Scientist: The target is an SseB protein N-terminal domain-containing protein from Micavibrio aeruginosavorus, possibly a single domain of it: MSTPDSDNANDNAPPLEELMMLAALDENATMAFYDALVGATVFVPGAVTGQTEDGPELELHVWQADDDSSFIPVFTSEALLEEATEGDPVPYLSFVMRDLLAAIDDAAITINPESDISLTLEPDEVQELLNAIIDDSEDDDDEE

The starting binder is a nanobody, numbered sequentially along its chain: EVQLVESGGGLVQAGGSLRLSCVASGIDIEHYLMAWYRQPPGNERDWVATILNDKTIYADSVKGRFTVSRDNAKNTLYLQMNSLEPEDTATYYCWDYENNIWGQGTLVTVSS

The predicted pose of the binder on its target:
Amino acid sequence: MSTPDSDNANDNAPPLEELMMLAALDENATMAFYDALVGATVFVPGAVTGQTEDGPELELHVWQADDDSSFIPVFTSEALLEEATEGDPVPYLSFVMRDLLAAIDDAAITINPESDISLTLEPDEVQELLNAIIDDSEDDDDEE
Amino acid sequence: EVQLVESGGGLVQAGGSLRLSCVASGIDIEHYLMAWYRQPPGNERDWVATILNDKTIYADSVKGRFTVSRDNAKNTLYLQMNSLEPEDTATYYCWDYENNIWGQGTLVTVSS
Repeated sequence: MSTPDSDNANDNAPPLEELMMLAALDENATMAFYDALVGATVFVPGAVTGQTEDGPELELHVWQADDDSSFIPVFTSEALLEEATEGDPVPYLSFVMRDLLAAIDDAAITINPESDISLTLEPDEVQELLNAIIDDSEDDDDEE
Repeated sequence: EVQLVESGGGLVQAGGSLRLSCVASGIDIEHYLMAWYRQPPGNERDWVATILNDKTIYADSVKGRFTVSRDNAKNTLYLQMNSLEPEDTATYYCWDYENNIWGQGTLVTVSS
């Protein structure tokens, strides 16, 4: 017997930002937030600069934190991106988050920088989340 | 066996109130992310509210009218629905995120 797939369950779910807030307050919400995040469309300043045999070549913006560490800014809505860039028409790309995680290499990301609620994923956390996504998709055939 | 059983639905006039209950067995709801959803006739299931510990979040359409609470001693989740409108007519379900368990649902009909 198959489990219900995502197209037939939870078509209307809590906003991602609300789950992010719950996860910031209680680690018991962290997995629910990650599950919603990996399927969400996110917005990232940057542009496609070319095409390679392995896929498109991307140039993503990198921002600096106060401690000089670098991160890729990621936004859960176009409105938050526009707010953070003060309305300037900055080129940006949209991704399903799982595709973004697969496309970046050894970089931290910060979700909704400049917002009261933001979350930074360090490079090892990005890799751990990506590995969990891959393991899930490989094992779905035998789920009871 | 994990089970969620909803009750408290019925027919109510617009402006009225109902309280729904969701009794859990096989799990201790205190530590779980729990939610209420509803399915209006002929429509998809919509999110209503979520509770984790003492934090609650609500869909805009019910904010200020609906309140989620729980009684950990009775292992029961509640949905207090006030100022009901015909648009609130739906089958209401409770949901346990971690185990992906739904109840059977309880029908609420709001007449004008």

How does it sit?

Colleague: It lies against a mostly helical stretch near the target's N-terminus. From CDR1, Leu33 packs on target Ala29. In CDR2, Leu52 contacts target Asp26, Asn28 and Ala29, Asn53 hydrogen-bonds to Asp26, Lys55 rests on Leu25, and Ile57 meets Glu18 and Leu22. CDR3's Tyr97 lies against target Met31 and Ala32, hydrogen-bonding to the Met31 backbone and Asp35. Framework Trp47 covers the target's Ala13, Pro14 and Pro15 loop.

All structures and effects here come from comparing computed models, not from measurement. Each design is judged against the template, the best one so far.

Scientist: What does L52I+Y97V do?

Colleague: It ranks far worse, and no reliable pose emerges. Valine lacks the reach and hydroxyl that Tyr97 uses at target Met31 and Asp35, while isoleucine reshapes the CDR2 contact near Asp26. Either could contribute.

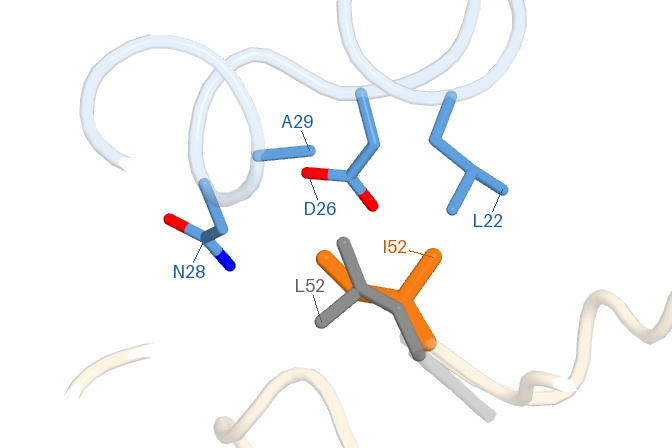
L52I near target Leu22, Asp26, Asn28 and Ala29, with the old side chain gray, the new one orange and target residues blue. The close-ups each come from a single predicted structure, whose polar contacts are dashed; the text follows the consensus of the predictions, so the two can differ.

Scientist: And H31G+K55N?

Colleague: The predicted effect is positive, making this the template. In CDR1, Gly31 only grazes target Asn28, as histidine does, and Asn55 keeps lysine's contact with Leu25. Glycine adds backbone freedom and asparagine removes a long, charged side chain, but the contacts at these positions don't explain the gain or apportion it.

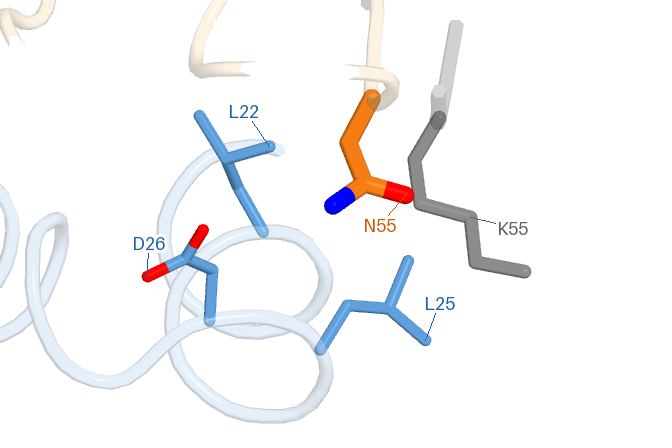
K55N beside target Leu22, Leu25 and Asp26.

Scientist: How about L33F+T50K?

Colleague: This design ranks far worse and cannot be placed with confidence. In the template, Leu33 sits on target Ala29, and CDR2's Thr50 just brushes Pro14 and Leu22. A larger ring might crowd the first site, and lysine might bury a charge at the second.

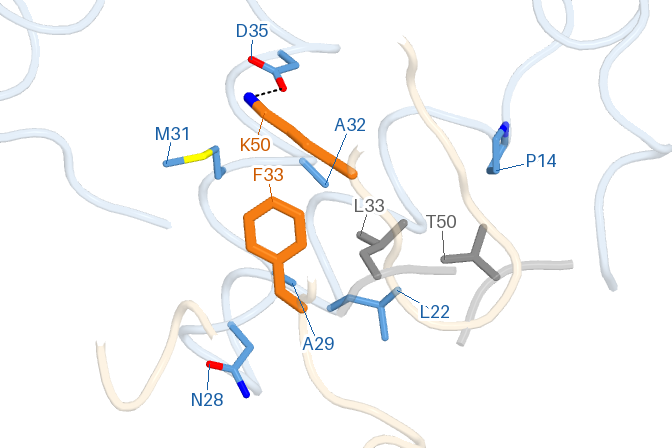
L33F+T50K among target Pro14, Leu22, Asn28, Ala29, Met31, Ala32 and Asp35.

Scientist: What happens with L52N+I57Y?

Colleague: The predicted effect is strongly negative, with no dependable pose. Both of the template's residues pack on target Leu22, and Ile57 also reaches Pro14 and Glu18. Making one polar and the other bulky may spoil that shared hydrophobic patch.

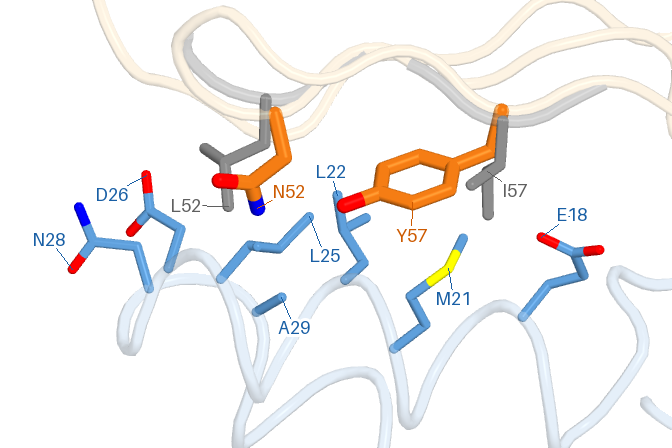
L52N+I57Y laid onto the earlier design's pose, near target Glu18, Met21, Leu22, Leu25, Asp26, Asn28 and Ala29.

Scientist: What about Y97W alone?

Colleague: It ranks worse. Tryptophan packs on target Met31 and Ala32, but tyrosine's hydrogen bonds to the Met31 backbone and Asp35 disappear. An aromatic surface alone seems insufficient here.

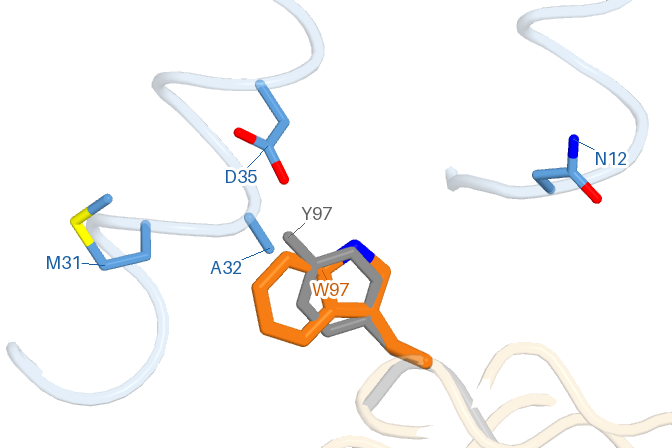
Y97W near target Asn12, Met31, Ala32 and Asp35, with the old binder laid onto the new pose.

Scientist: Does D54E change anything?

Colleague: The ranking is about the same, so the template stays. Neither acid makes a lasting target contact from this CDR2 position, and the substitution only lengthens the side chain.

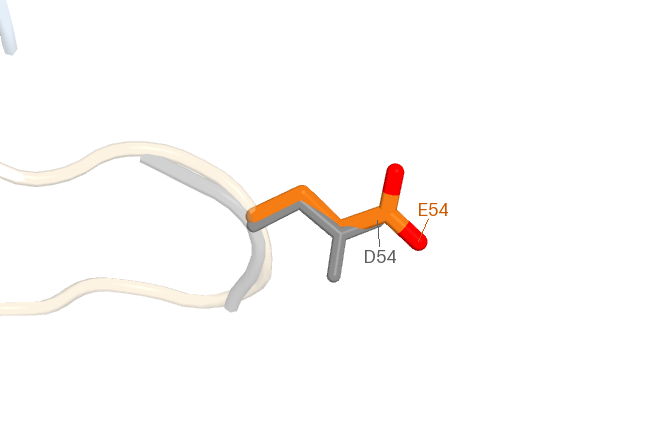
D54E, with no target residue close enough to draw.

Scientist: And N100D, in CDR3?

Colleague: The predicted effect is neutral. Neither asparagine nor aspartate engages the target consistently, which probably explains why the added charge matters little.

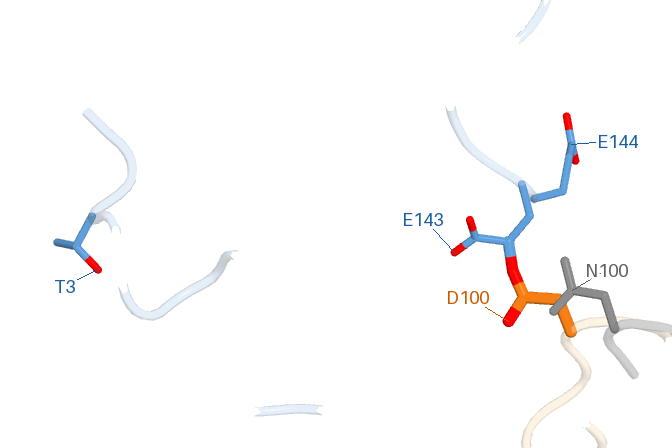
N100D with target Thr3, Glu143 and Glu144.

Scientist: How does L33F+N53K fare?

Colleague: Worse than the template, despite new contacts. Phe33 reaches target Leu19 and Ala32 as well as Ala29, and Lys53 replaces asparagine's hydrogen bond to Asp26 with a salt bridge. Meanwhile, binder Asn55 loses target Leu25, so the larger side chains may unsettle CDR2's fit. Phe33 does allow a pose here, hinting that T50K contributes to the earlier failure to find one.

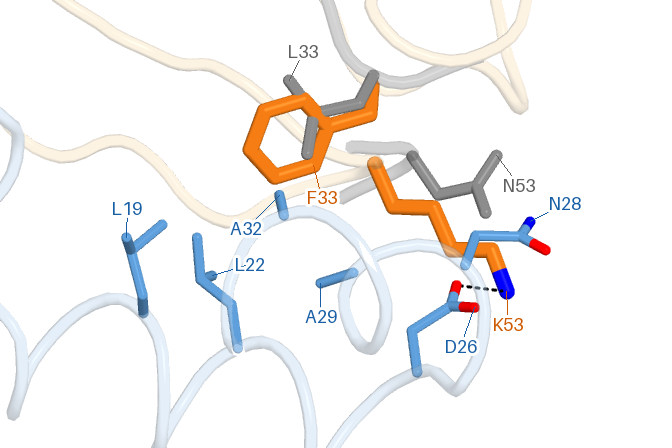
L33F+N53K near target Leu19, Leu22, Asp26, Asn28, Ala29 and Ala32.

Scientist: What comes of N55Y+I57V?

Colleague: A large negative effect is predicted, and the pose is uncertain. Tyrosine puts a big ring where Asn55 meets target Leu25, while valine shortens the side chain lying on Pro14, Glu18 and Leu22. Crowding or lost packing could be responsible.

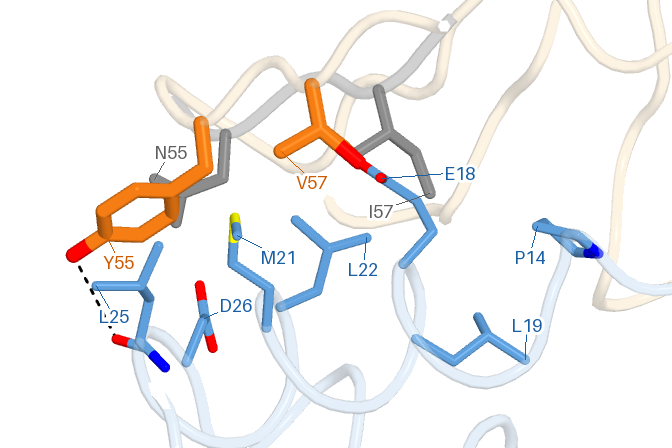
N55Y+I57V beside target Pro14, Glu18, Leu19, Met21, Leu22, Leu25 and Asp26.

Scientist: What about L52V?

Colleague: It ranks better and becomes the template, retaining H31G+K55N. Valine gives up leucine's contact with target Ala29 but keeps Leu22, Asp26 and Asn28, and the backbone of binder Gly31 gains a hydrogen bond to Asn28. The shorter hydrophobic side chain may let CDR1 settle against the target.

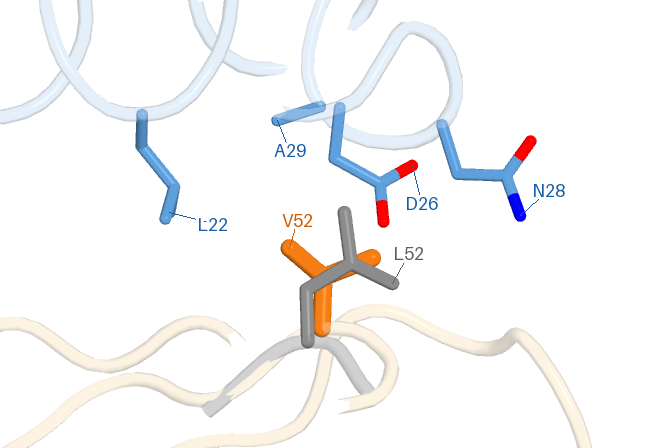
L52V near target Leu22, Asp26, Asn28 and Ala29.

Scientist: And N53L next door?

Colleague: The predicted effect is negative. Asparagine hydrogen-bonds to target Asp26, whereas leucine hardly reaches it. The two are similar in size, so the likely cost is losing a polar partner for that acidic residue.

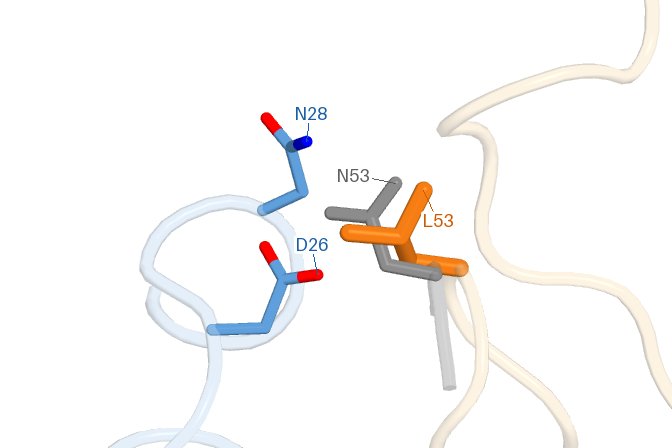
N53L beside target Asp26 and Asn28.

Scientist: Where does I57R+Y97I land?

Colleague: It ranks worse. Arg57 keeps isoleucine's packing on target Glu18 and Leu22 and adds a salt bridge to Glu18. However, the pose shifts, and Ile97 lies on Pro14, without tyrosine's bonds to Met31, Ala32 and Asp35.

Binder framework residue Tyr37 gains hydrogen bonds to the backbone of target Asn12 and Ala13, while binder Leu33 leaves Ala29 and Trp47 leaves Ala13. Losing Tyr97 is a plausible cause, though arginine's own effect is unresolved.

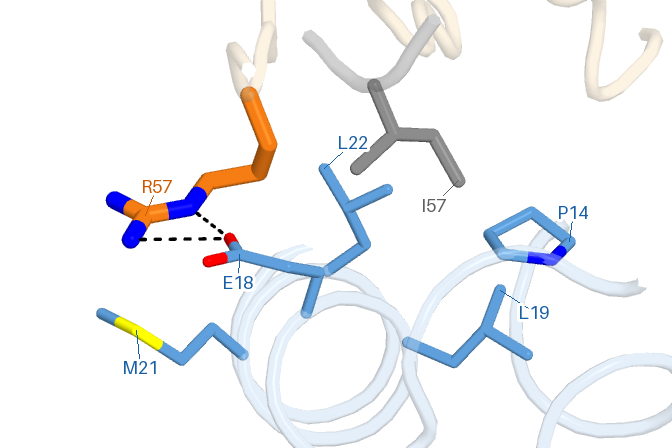
I57R near target Pro14, Glu18, Leu19, Met21 and Leu22.

Scientist: What does D54E+N99E give?

Colleague: Essentially no change in rank. Position 54 in CDR2 and position 99 in CDR3 have no stable hold on the target before or after, so the extra negative charge appears to be tolerated.

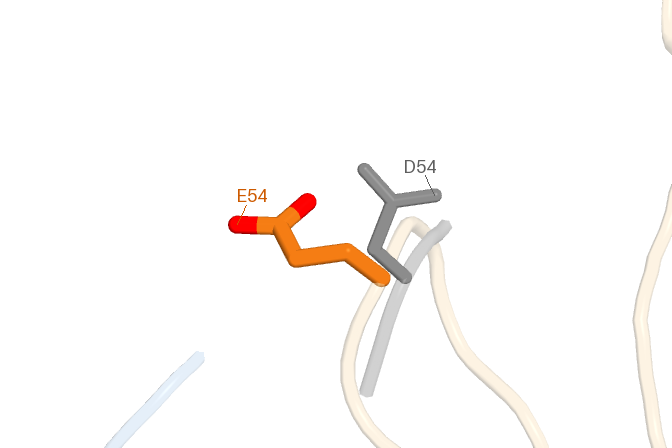
D54E, with no target residue within drawing range.

Scientist: And D28T+D54E?

Colleague: Here the predicted effect is negligible. The binder's Asp28, in CDR1, has no persistent target partner, and neither does the uncharged threonine replacing it. Glu54 again finds none.

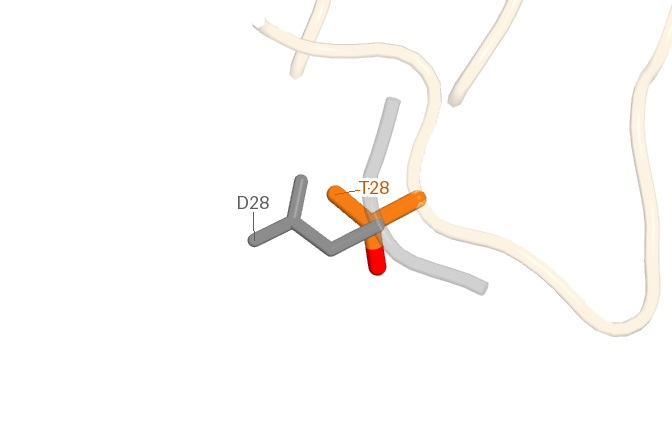
D28T, with no target residue near enough to show.

Scientist: What is the effect of L33T?

Colleague: It is predicted to be negative. Threonine trades leucine's packing on target Ala29 for a hydrogen bond to the Asn28 backbone. Binder Tyr97 also loses its packing on Met31 and its bonds to the Met31 and Ala32 backbone. Leu33 may therefore help hold the arrangement Tyr97 needs.

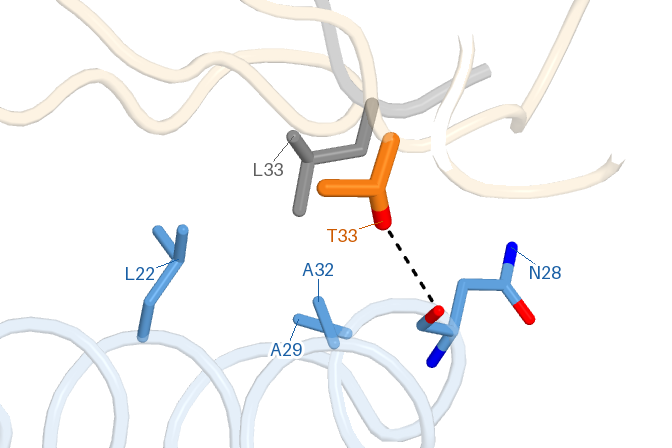
L33T among target Leu22, Asn28, Ala29 and Ala32.

Scientist: How does Y97P compare?

Colleague: It ranks worse. The template's tyrosine both packs against and hydrogen-bonds to target Met31, Ala32 and Asp35, while proline keeps no regular contact. Its short ring cannot donate a hydrogen bond and may also constrain CDR3.

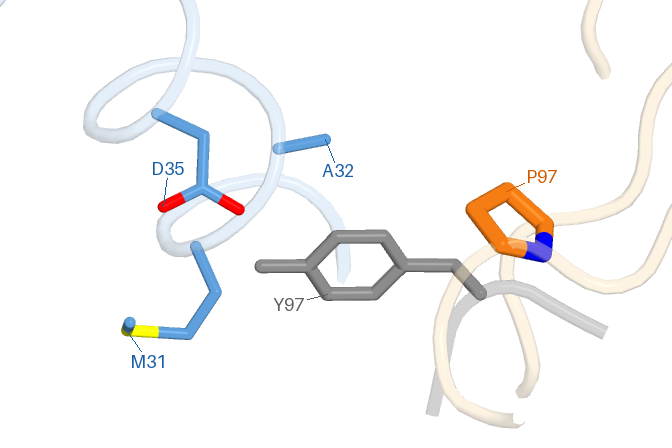
Y97P near target Met31, Ala32 and Asp35.

Scientist: And T56F?

Colleague: This design ranks about level with the template and is not carried forward. Both side chains at this CDR2 position only skim target Leu22, so the ring seems to add little useful surface. Binder Tyr97 loses its packing on Asp35, without an evident cost.

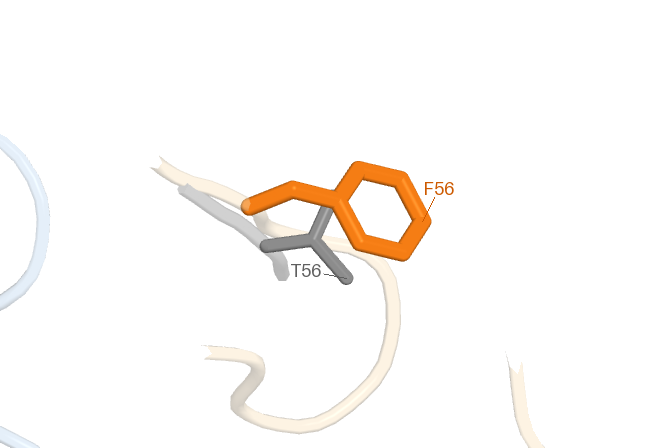
T56F, with no target residue close enough to draw.

Scientist: Which design is best overall?

Colleague: The one carrying H31G+K55N+L52V. It ranks far better than the start, although its predicted interface is only moderately confident and real binding is unknown.

Its sequence is: EVQLVESGGGLVQAGGSLRLSCVASGIDIEGYLMAWYRQPPGNERDWVATIVNDNTIYADSVKGRFTVSRDNAKNTLYLQMNSLEPEDTATYYCWDYENNIWGQGTLVTVSS

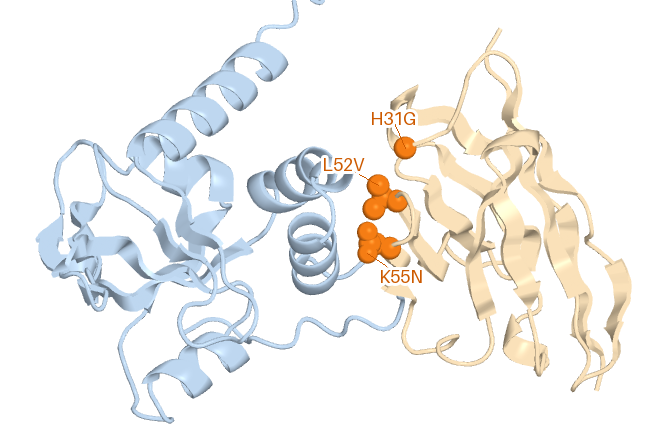
The whole final complex, with the target pale blue, the binder pale orange and side chains that differ from the start as orange spheres.

Scientist: So what does this target want from a binder?

Colleague: The predictions favor compact hydrophobic packing combined with well-placed hydrogen bonds. On the binder, that means Leu33 against target Ala29, and Val52, in preference to leucine, joining Ile57 on target Leu22. Binder Asn53 supplies a polar partner for target Asp26, and Tyr97 offers both a ring and hydrogen bonding along target Met31, Ala32 and Asp35.

The binder's Gly31 and Asn55, favored as a pair, meet target Asn28 and Leu25. Its Trp47 covers the target's proline loop, though no design tests that contact. Binder positions 28, 54, 56, 99 and 100 tolerate the substitutions tried, without gain.

The predictions argue against replacing Tyr97, putting leucine at 53 or putting threonine at 33. They also disfavor the combinations that bring larger side chains to 33, 50, 53, 55 or 57, although individual blame is unclear. Even a new salt bridge is no assurance of a better design when the surrounding contacts are lost.